The binder covers a mostly helical face of bacterioferritin, a bacterial iron-storage protein. This surface combines leucine, isoleucine and methionine side chains with several acidic residues and an adjoining loop. All structures and effects on binding described here come from computation, and none has been measured.

Target sequence: MKGHPEIIEILNELLADELTAINQYILHGEMCEDWGYEKLHDVIEKRAITEMIHAEKLIGRILFLGGMPIVSKLKEIHIGDEVLKQLENDHAAELDAINAYNKAIAKTIEHGDNGTKVLLESILTDEEDHIDWIEEQLDQIEQVGFQRYLNKQS

Starting minibinder, 94 residues: SDEEEGMRLLEEVLEKAKKAAEEVKDVVEAVRNAKTKKEKRRIVIKALVESGPEFSDEAQILLYLLLAILRGGPIPPPTVRYIRIIFELLIASH

Modelled complex:
């Protein structure tokens, strides 16, 4: 099917964001595992898998619309050298993703591309679940302190 | 022809693979010389954290693949799924 060029362009921008997030989350998860925070590793690894599923769905939609998925230069990853900074950097990444998906959804409405709109809304829900978990962790750190929080993450 | 086009694509992929392998050669050698899986994984993590942006995308993919191999386990690591996605993108972009 021939899709609108602007929609294909936005899907490729989202795809680049997803690939960047995958690299950031994999590395954060591996660092947490190396530090012995296995519970953090498990959650972050599952999040990275979800971002991989998002990338696959974006690729499939681009191909259906007659576009070419672009292997773009990845955007900058933001690696925290300890858990609190990792949570802060991942929070920023998820917030940026939510903003980008909302803008993309608005464009799908403008072009009447409901198939893309439905796909992007499903992904947006996952991103909202991701940021909710991160904010819960940041709240716990504030309430019980960083060291006590970390003791629970083994 | 389609055959000539296919051979050019294959040669390009092979050249990218050779370049990526050369980029990570010192990391692989350090991993080979390390005594434990934990030390091996730390070497790869350190390379990605400290020098990741300096590696080409293909070389970064190889380092993530090496991390997955060093983890082991009965289920394919998430990094193998990521590597498949990148290969699909490379094929589709040609």
């Amino acid at each position: 099917m021939k899709g609108h060029p602007e929609i294909i362009e936005i899907l490729n921008e989202l795809l680049a964001d997803e690939l960047t997030a995958i690299n950031q989350y994999i590395l954060h998860g591996e660092m947490c595992e190396d530090w012995g925070y296995e519970k953090l590793h498990d959650v972050i690894e599952k999040r990275a898998i979800t971002e991989m599923i998002h990338a696959e769905k974006l690729i499939g939609r681009i191909l259906f619309l007659g576009g070419m998925p672009i292997v773009s230069k990845l955007k900058e990853i933001h690696i925290g050298d300890e858990v609190l900074k990792q949570l802060e950097n991942d929070h920023a990444a998820e917030l940026d993703a939510i903003n980008a998906y909302n803008k993309a959804i608005a464009k799908t409405i403008e072009h009447g591309d409901n198939g893309t709109k439905v796909l992007l809304e499903s992904i947006l829900t996952d991103e909202e679940d991701h940021i909710d978990w991160i904010e819960e962790q940041l709240d716990q750190i504030e309430q019980v302190g960083f060291q006590r929080y970390l003791n629970k993450q083994s | 022809s389609d055959e000539e086009e296919g051979m050019r694509l294959l040669e390009e992929v092979l050249e990218k693979a050779k370049k990526a392998a050369e980029e990570v050669k010192d990391v692989v050698e350090a991993v080979r010389n390390a005594k434990t899986k934990k030390e091996k994984r730390r070497i790869v993590i350190k390379a990605l954290v400290e020098s990741g942006p300096e590696f080409s995308d293909e070389a970064q993919i190889l380092l993530y693949l090496l991390l997955a191999i060093l983890r082991g386990g009965p289920i394919p690591p998430p990094t193998v799924r990521y590597i498949r996605i990148i290969f699909e993108l490379l094929i589709a972009s040609h």

Residues belong to the binder unless marked as the target's. Each trial modifies the best design so far, called the reference, and is compared with it. Edits carry forward only when a variant becomes the reference.

Trial 1 puts lysine in place of Tyr82, a helix 5 residue that lies against target Ile22, Asn23, Ile26 and Met52 and hydrogen-bonds to the asparagine. In the prediction, the mutant looks like a step backward. It cannot be reliably placed on the target, perhaps because a flexible, charged chain poorly replaces a ring on this largely nonpolar patch.

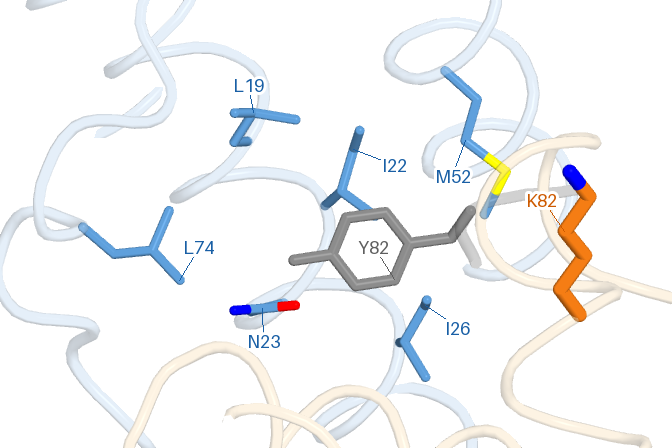
Lysine (orange) in place of Tyr82 (gray), overlaid on the earlier pose, with target residues including Ile22, Asn23 and Met52 in blue. Here and below, any dashes link polar atoms that lie close in one sampled model; the text counts only contacts that most of the models share.

Trial 2 puts methionine in place of Tyr82 and histidine in place of Arg81, which touches target Met52 and forms a salt bridge with target Glu56. By the model's reckoning, the variant binds more weakly than the reference. The binder shifts, His81 only grazes target Glu56, and Met82 retains just target Ile22. Losing either the bridge or the ring could explain this.

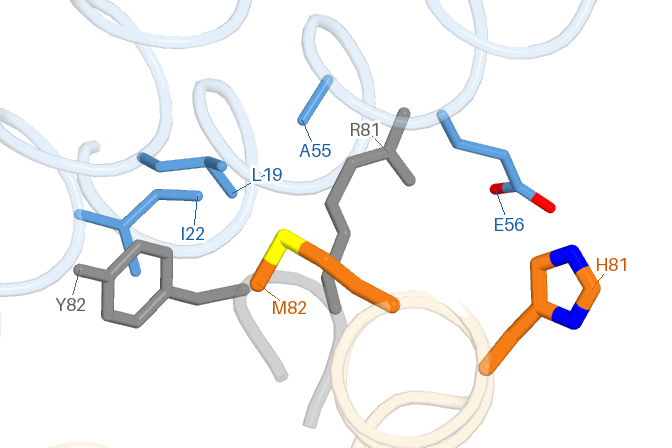
Histidine and methionine in place of Arg81 and Tyr82, near target Ile22 and Glu56.

Trial 3 puts tryptophan in place of Arg81 and tyrosine in place of Arg42, the helix 3 salt-bridge partner of target Asp34. There is reason to expect much weaker binding. No dependable arrangement of the complex emerges, plausibly because two positive charges facing acidic residues disappear together.

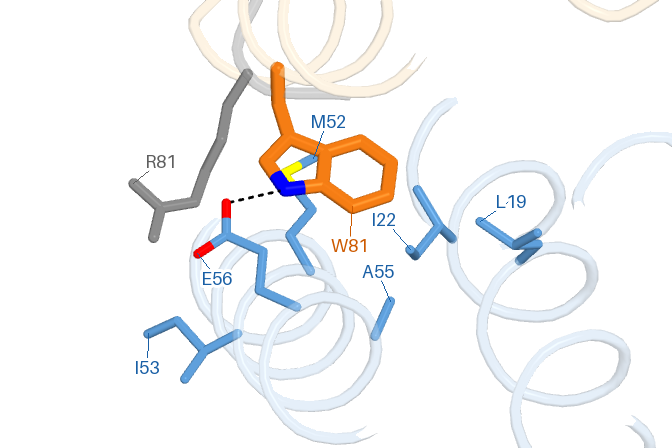
Tryptophan in place of Arg81, near target Met52 and Glu56.

Trial 4 puts glutamine in place of Leu67, which rests on target Glu30 from helix 4. Predicted binding shows a gain, and the variant becomes the reference. Gln67 adds a hydrogen bond to that glutamate, and Pro76, Pro78 and Thr79 gain contacts with target Ile49, Ile53 and Met52, although Tyr82 loses its hydrogen bond. The benefit may come from the amide or from this wider adjustment.

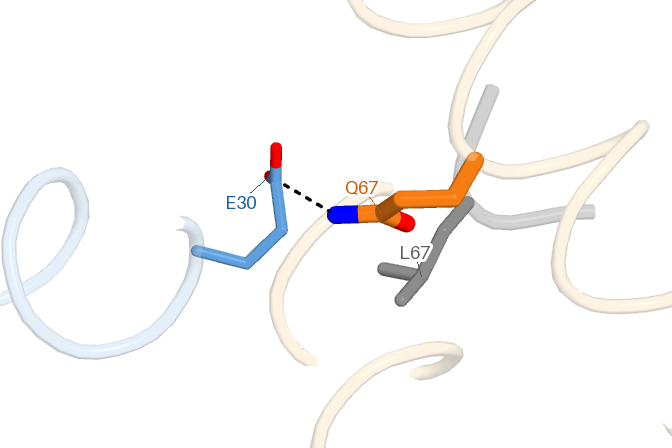
Glutamine in place of Leu67, beside target Glu30.

Trial 5 puts proline in place of Arg41, which bridges to target Glu30 and Glu33, and valine in place of Ile85, which touches target Glu56. Together, the edits greatly weaken modelled binding. The binder's position becomes uncertain. Proline removes a charge and may disturb helix 3, but its effect cannot be separated from the valine's.

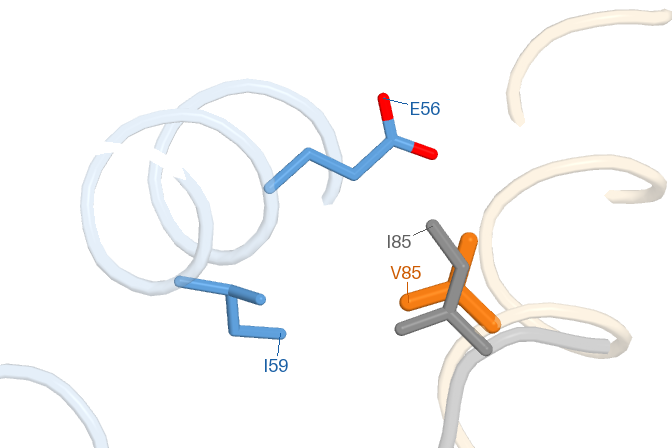
Valine in place of Ile85, near target Glu56 and Ile59.

Trial 6 puts lysine in place of Ile85 on helix 5 and leucine in place of Gly6, a helix 1 residue with no lasting target contact. Once both are introduced, the binder is predicted to bind much more tightly, and it becomes the reference. Lys85 merely brushes target Ile59, and Leu6 stays off the interface. Helix 4, however, gains a hold on the target loop: Asp57 meets target Lys73 and hydrogen-bonds to the backbone of target Leu74, a residue Gln60 also reaches. Leucine may steady the helical fold better than glycine, though neither edit is isolated.

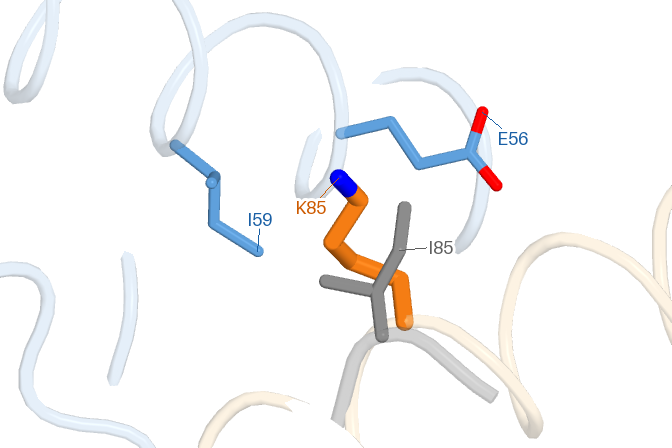
Lysine in place of Ile85, near target Glu56 and Ile59.

Trial 7 puts glycine back in place of Leu6 and arginine in place of Glu88 on helix 5; neither old residue consistently touches the target. The modelled mutant looks like a large step backward. Neither new residue engages the target, and Asp57 loses target Lys73. An indirect role for Leu6 would fit, but Arg88 could also be responsible.

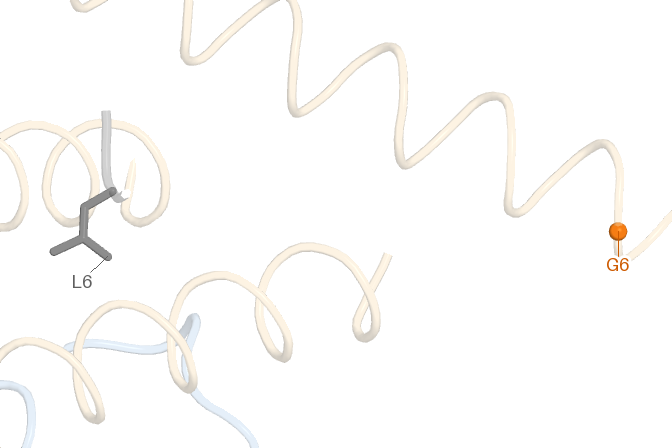
Glycine in place of Leu6, with no target residue near enough to draw.

Trial 8 alters helix 4, with isoleucine in place of Glu58, which skims target Ser72, and tyrosine in place of Ile61, which sits against target Ser72 and Leu74. The model rates this variant a weaker binder than the reference. Ile58 contacts target Ser72 and Tyr61 reaches target Asn23 and Leu74, but Asp57 lets go of the loop. The larger ring may displace it.

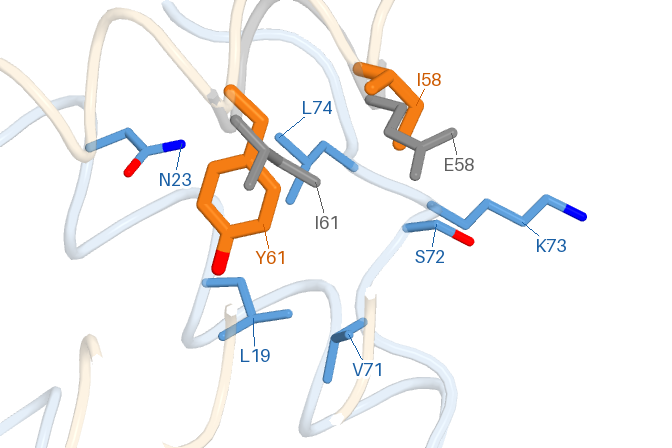
Isoleucine and tyrosine in place of Glu58 and Ile61, near target Asn23, Ser72 and Leu74.

Trial 9 alters helix 5, with arginine in place of Lys85, beside target Ile59, and histidine in place of Leu90, which covers target Val71 and Ser72. The pair is expected to make binding much weaker. Arg85 settles against target Ile59 and His90 hydrogen-bonds to the backbone of target Val71, yet Asp57 again loses its loop contacts. The additions apparently fail to compensate.

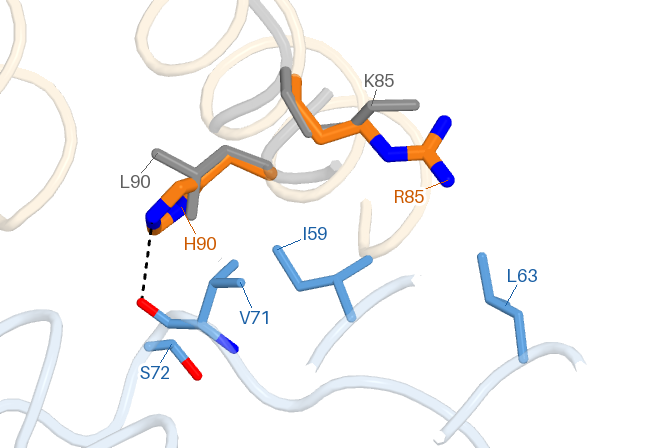
Arginine and histidine in place of Lys85 and Leu90, near target Ile59, Val71 and Ser72.

Trial 10 puts lysine in place of Arg42 and serine in place of Arg81, the salt-bridge partners of target Asp34 and Glu56. The computed result is a large loss in binding. Lys42 keeps its bridge, whereas Ser81 offers only a hydrogen bond. This suggests that length and charge matter at position 81, although both edits may contribute.

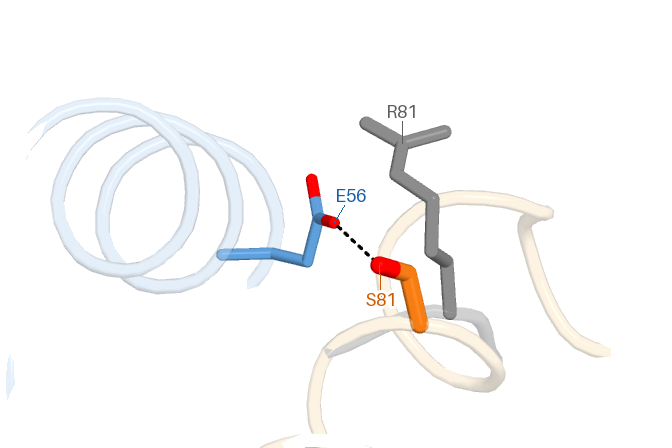
Serine in place of Arg81, beside target Glu56.

Trial 11 puts tyrosine in place of Arg71, a loop residue that forms a salt bridge with target Glu45. This edit sharply weakens predicted binding. The binder docks differently, with Tyr71 against target Ile26, Glu45, Ile49 and Met52 and hydrogen-bonded to target Glu30. Broader contact seems a poor substitute for the charge pair and the original orientation.

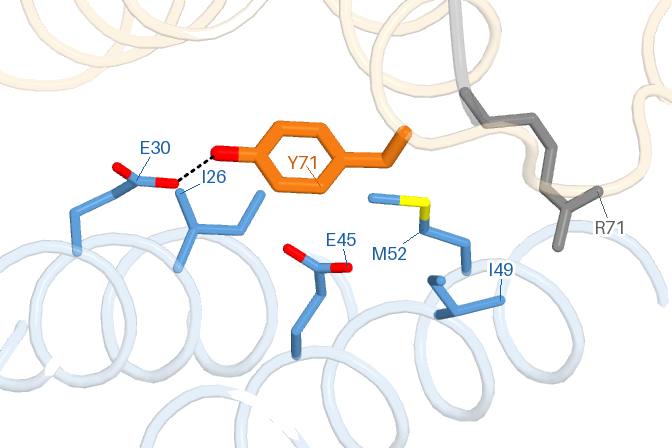
Tyrosine in place of Arg71, near target Ile26, Glu30 and Glu45.

Trial 12 puts leucine back in place of Gln67, which now touches target Glu30 without a hydrogen bond, and serine in place of Gly72, a loop residue with no regular target partner. With these edits, the binder becomes tighter in the model and takes over as the reference. Leu67 spans target Ile26, Leu27 and Glu30, while binder Ser72 grazes target Glu33. The preference at position 67 may have changed with the interface since trial 4, or the serine may supply the gain.

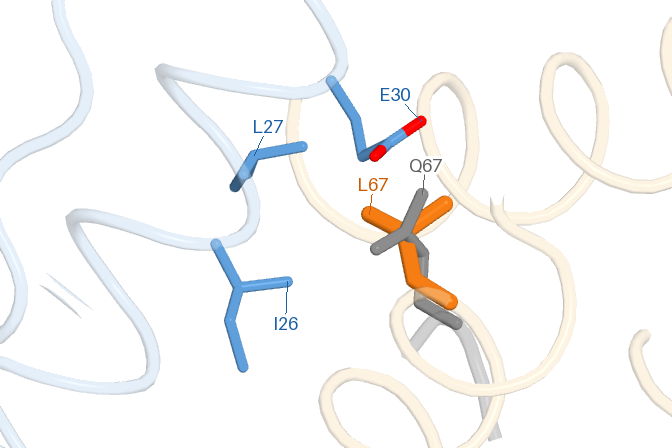
Leucine in place of Gln67, near target Ile26, Leu27 and Glu30.

Trial 13 puts asparagine in place of Lys38, which lightly touches target Asp34 from helix 3. The prediction looks like a wash. Asn38 makes no lasting contact, while Arg41 picks up a salt bridge to that aspartate, so the lysine appears dispensable.

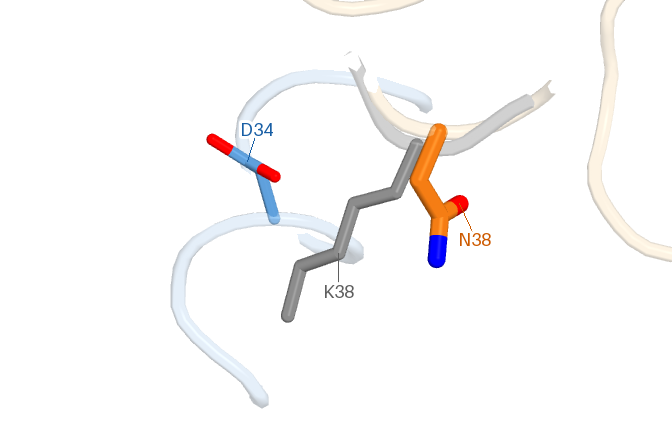
Asparagine in place of Lys38, near target Asp34.

Trial 14 puts glutamate in place of Gln60, against target Leu74, and serine in place of Pro76, a loop residue against target Ile49. By the model's estimate, the variant binds about as well as the reference. Glu60 preserves its contact, probably through its similar shape, and Ser76 keeps a faint one.

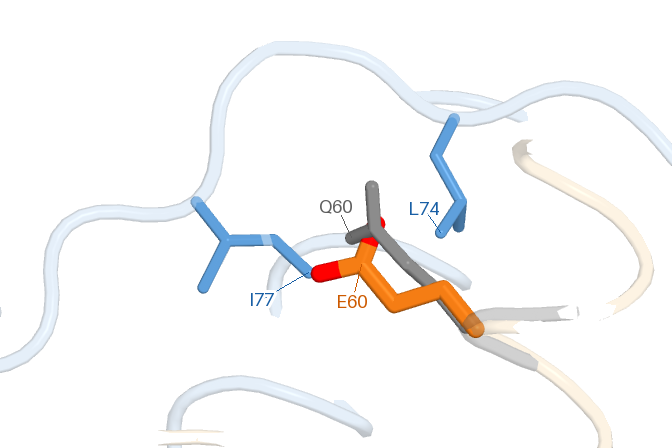
Glutamate in place of Gln60, near target Leu74 and Ile77.

Trial 15 puts phenylalanine in place of Leu65, which skims target Asn23, and isoleucine in place of Leu67, which spans target Ile26, Leu27 and Glu30. Binding is expected to be neither appreciably stronger nor weaker. Phe65 remains marginal, and Ile67 keeps only the glutamate. New contacts from Tyr82 and Lys85 may offset the losses.

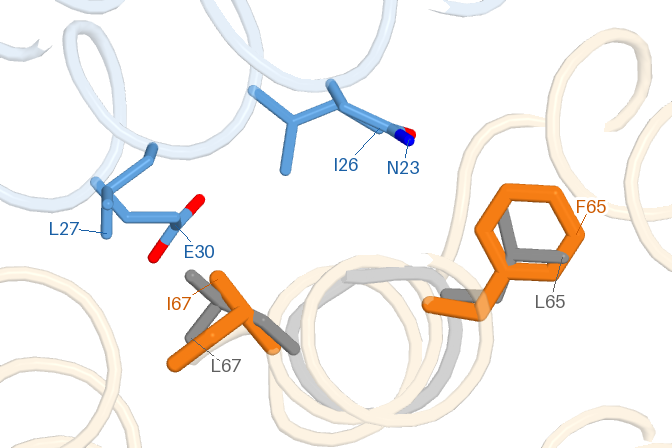
Phenylalanine and isoleucine in place of Leu65 and Leu67, near target Asn23, Ile26 and Glu30.

Trial 16 puts leucine in place of Ile61, on the target loop, and aspartate in place of Tyr82, which now covers target Leu19, Ile22 and Met52. Modelled binding shows a heavy loss relative to the reference. Leu61 makes only glancing contacts, and Asp82 brings negative charge close to target Glu56. Loss of the ring is a likely cause, consistent with the lysine and methionine variants, and repulsion may add to it.

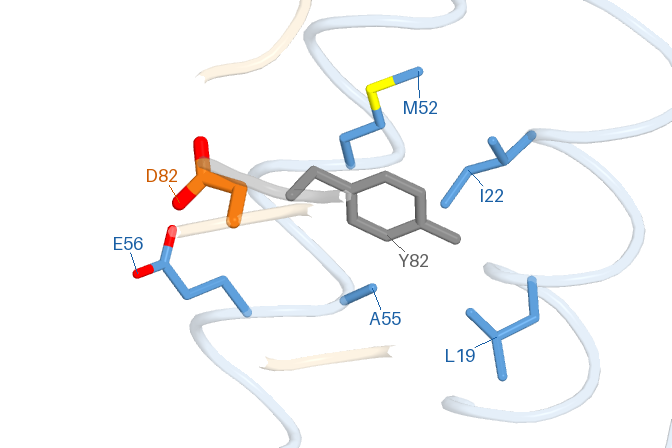
Aspartate in place of Tyr82, near target Leu19, Ile22, Met52 and Glu56.

Trial 17 puts glutamine in place of Asp57, which holds target Lys73 and Leu74, and glutamate in place of Lys85, which brushes target Ile59. The edits leave predicted binding essentially as it is. Gln57 preserves the hydrogen bond to the backbone of target Leu74, suggesting that this bond matters more than the charge. Glu85 lies against target Ile59 and seems tolerated despite nearby target Glu56.

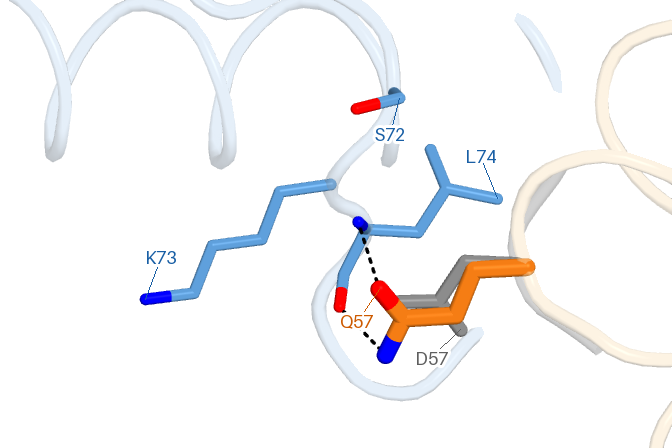
Glutamine in place of Asp57, near target Ser72, Lys73 and Leu74.

Trial 18 puts leucine in place of Tyr64, which contacts target Asn23, Leu27 and Ile77 from helix 4. Once leucine is introduced, computed binding is about the same. Leu64 rests on target Asn23 and Ile26, so a smaller nonpolar side chain appears sufficient here.

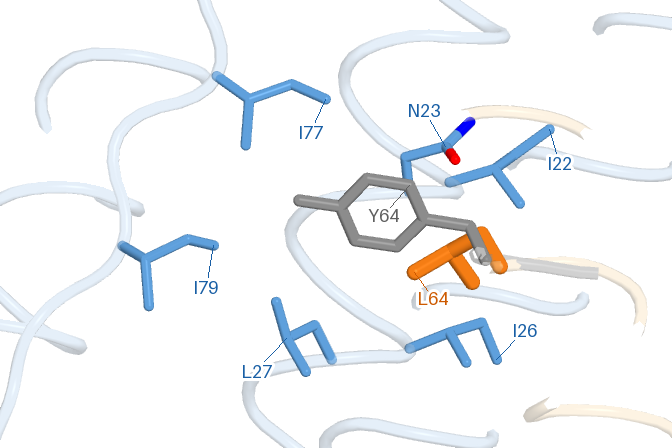
Leucine in place of Tyr64, near target Asn23, Ile26, Leu27 and Ile77.

The best design overall comes from trial 12 and is predicted to bind far better than the start, with a confidently modelled interface. It carries leucine in place of Gly6, serine in place of Gly72 and lysine in place of Ile85; position 67 has returned to leucine.

Final sequence: SDEEELMRLLEEVLEKAKKAAEEVKDVVEAVRNAKTKKEKRRIVIKALVESGPEFSDEAQILLYLLLAILRSGPIPPPTVRYIRKIFELLIASH

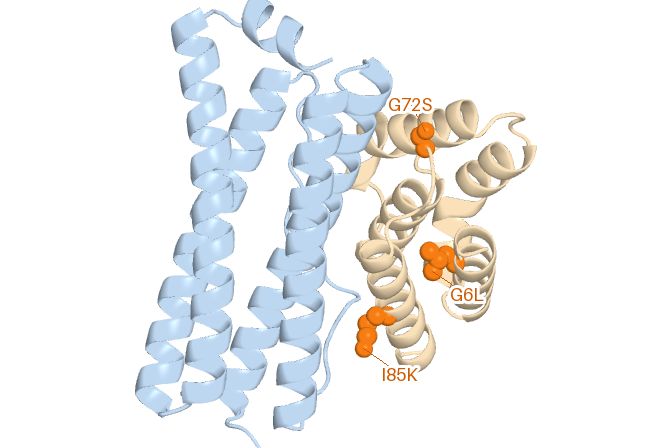
The final complex, with the target pale blue, the binder pale orange and side chains that differ from the start as orange spheres.

The predictions favor a nonpolar center bordered by positive charges. Tyr82 supplies a ring for target Leu19, Ile22 and Met52, while positions 64 and 67 accept several side chains around target Ile26 and Leu27. Arg41, Arg42, Arg71 and Arg81 pair with target Glu30, Asp34, Glu45 and Glu56, respectively, although only Arg71 is tested alone. At the target loop, the favored designs combine aliphatic Ile61 and Leu90 with a polar residue at position 57 that bonds to the backbone of target Leu74. Leu6 may help from outside the interface, and positions 38, 60, 65, 76 and 85 tolerate some change. The predictions argue against placing a charge at position 82, exchanging the bridging arginines for neutral residues, or adding local contacts at the expense of the hold on the target loop.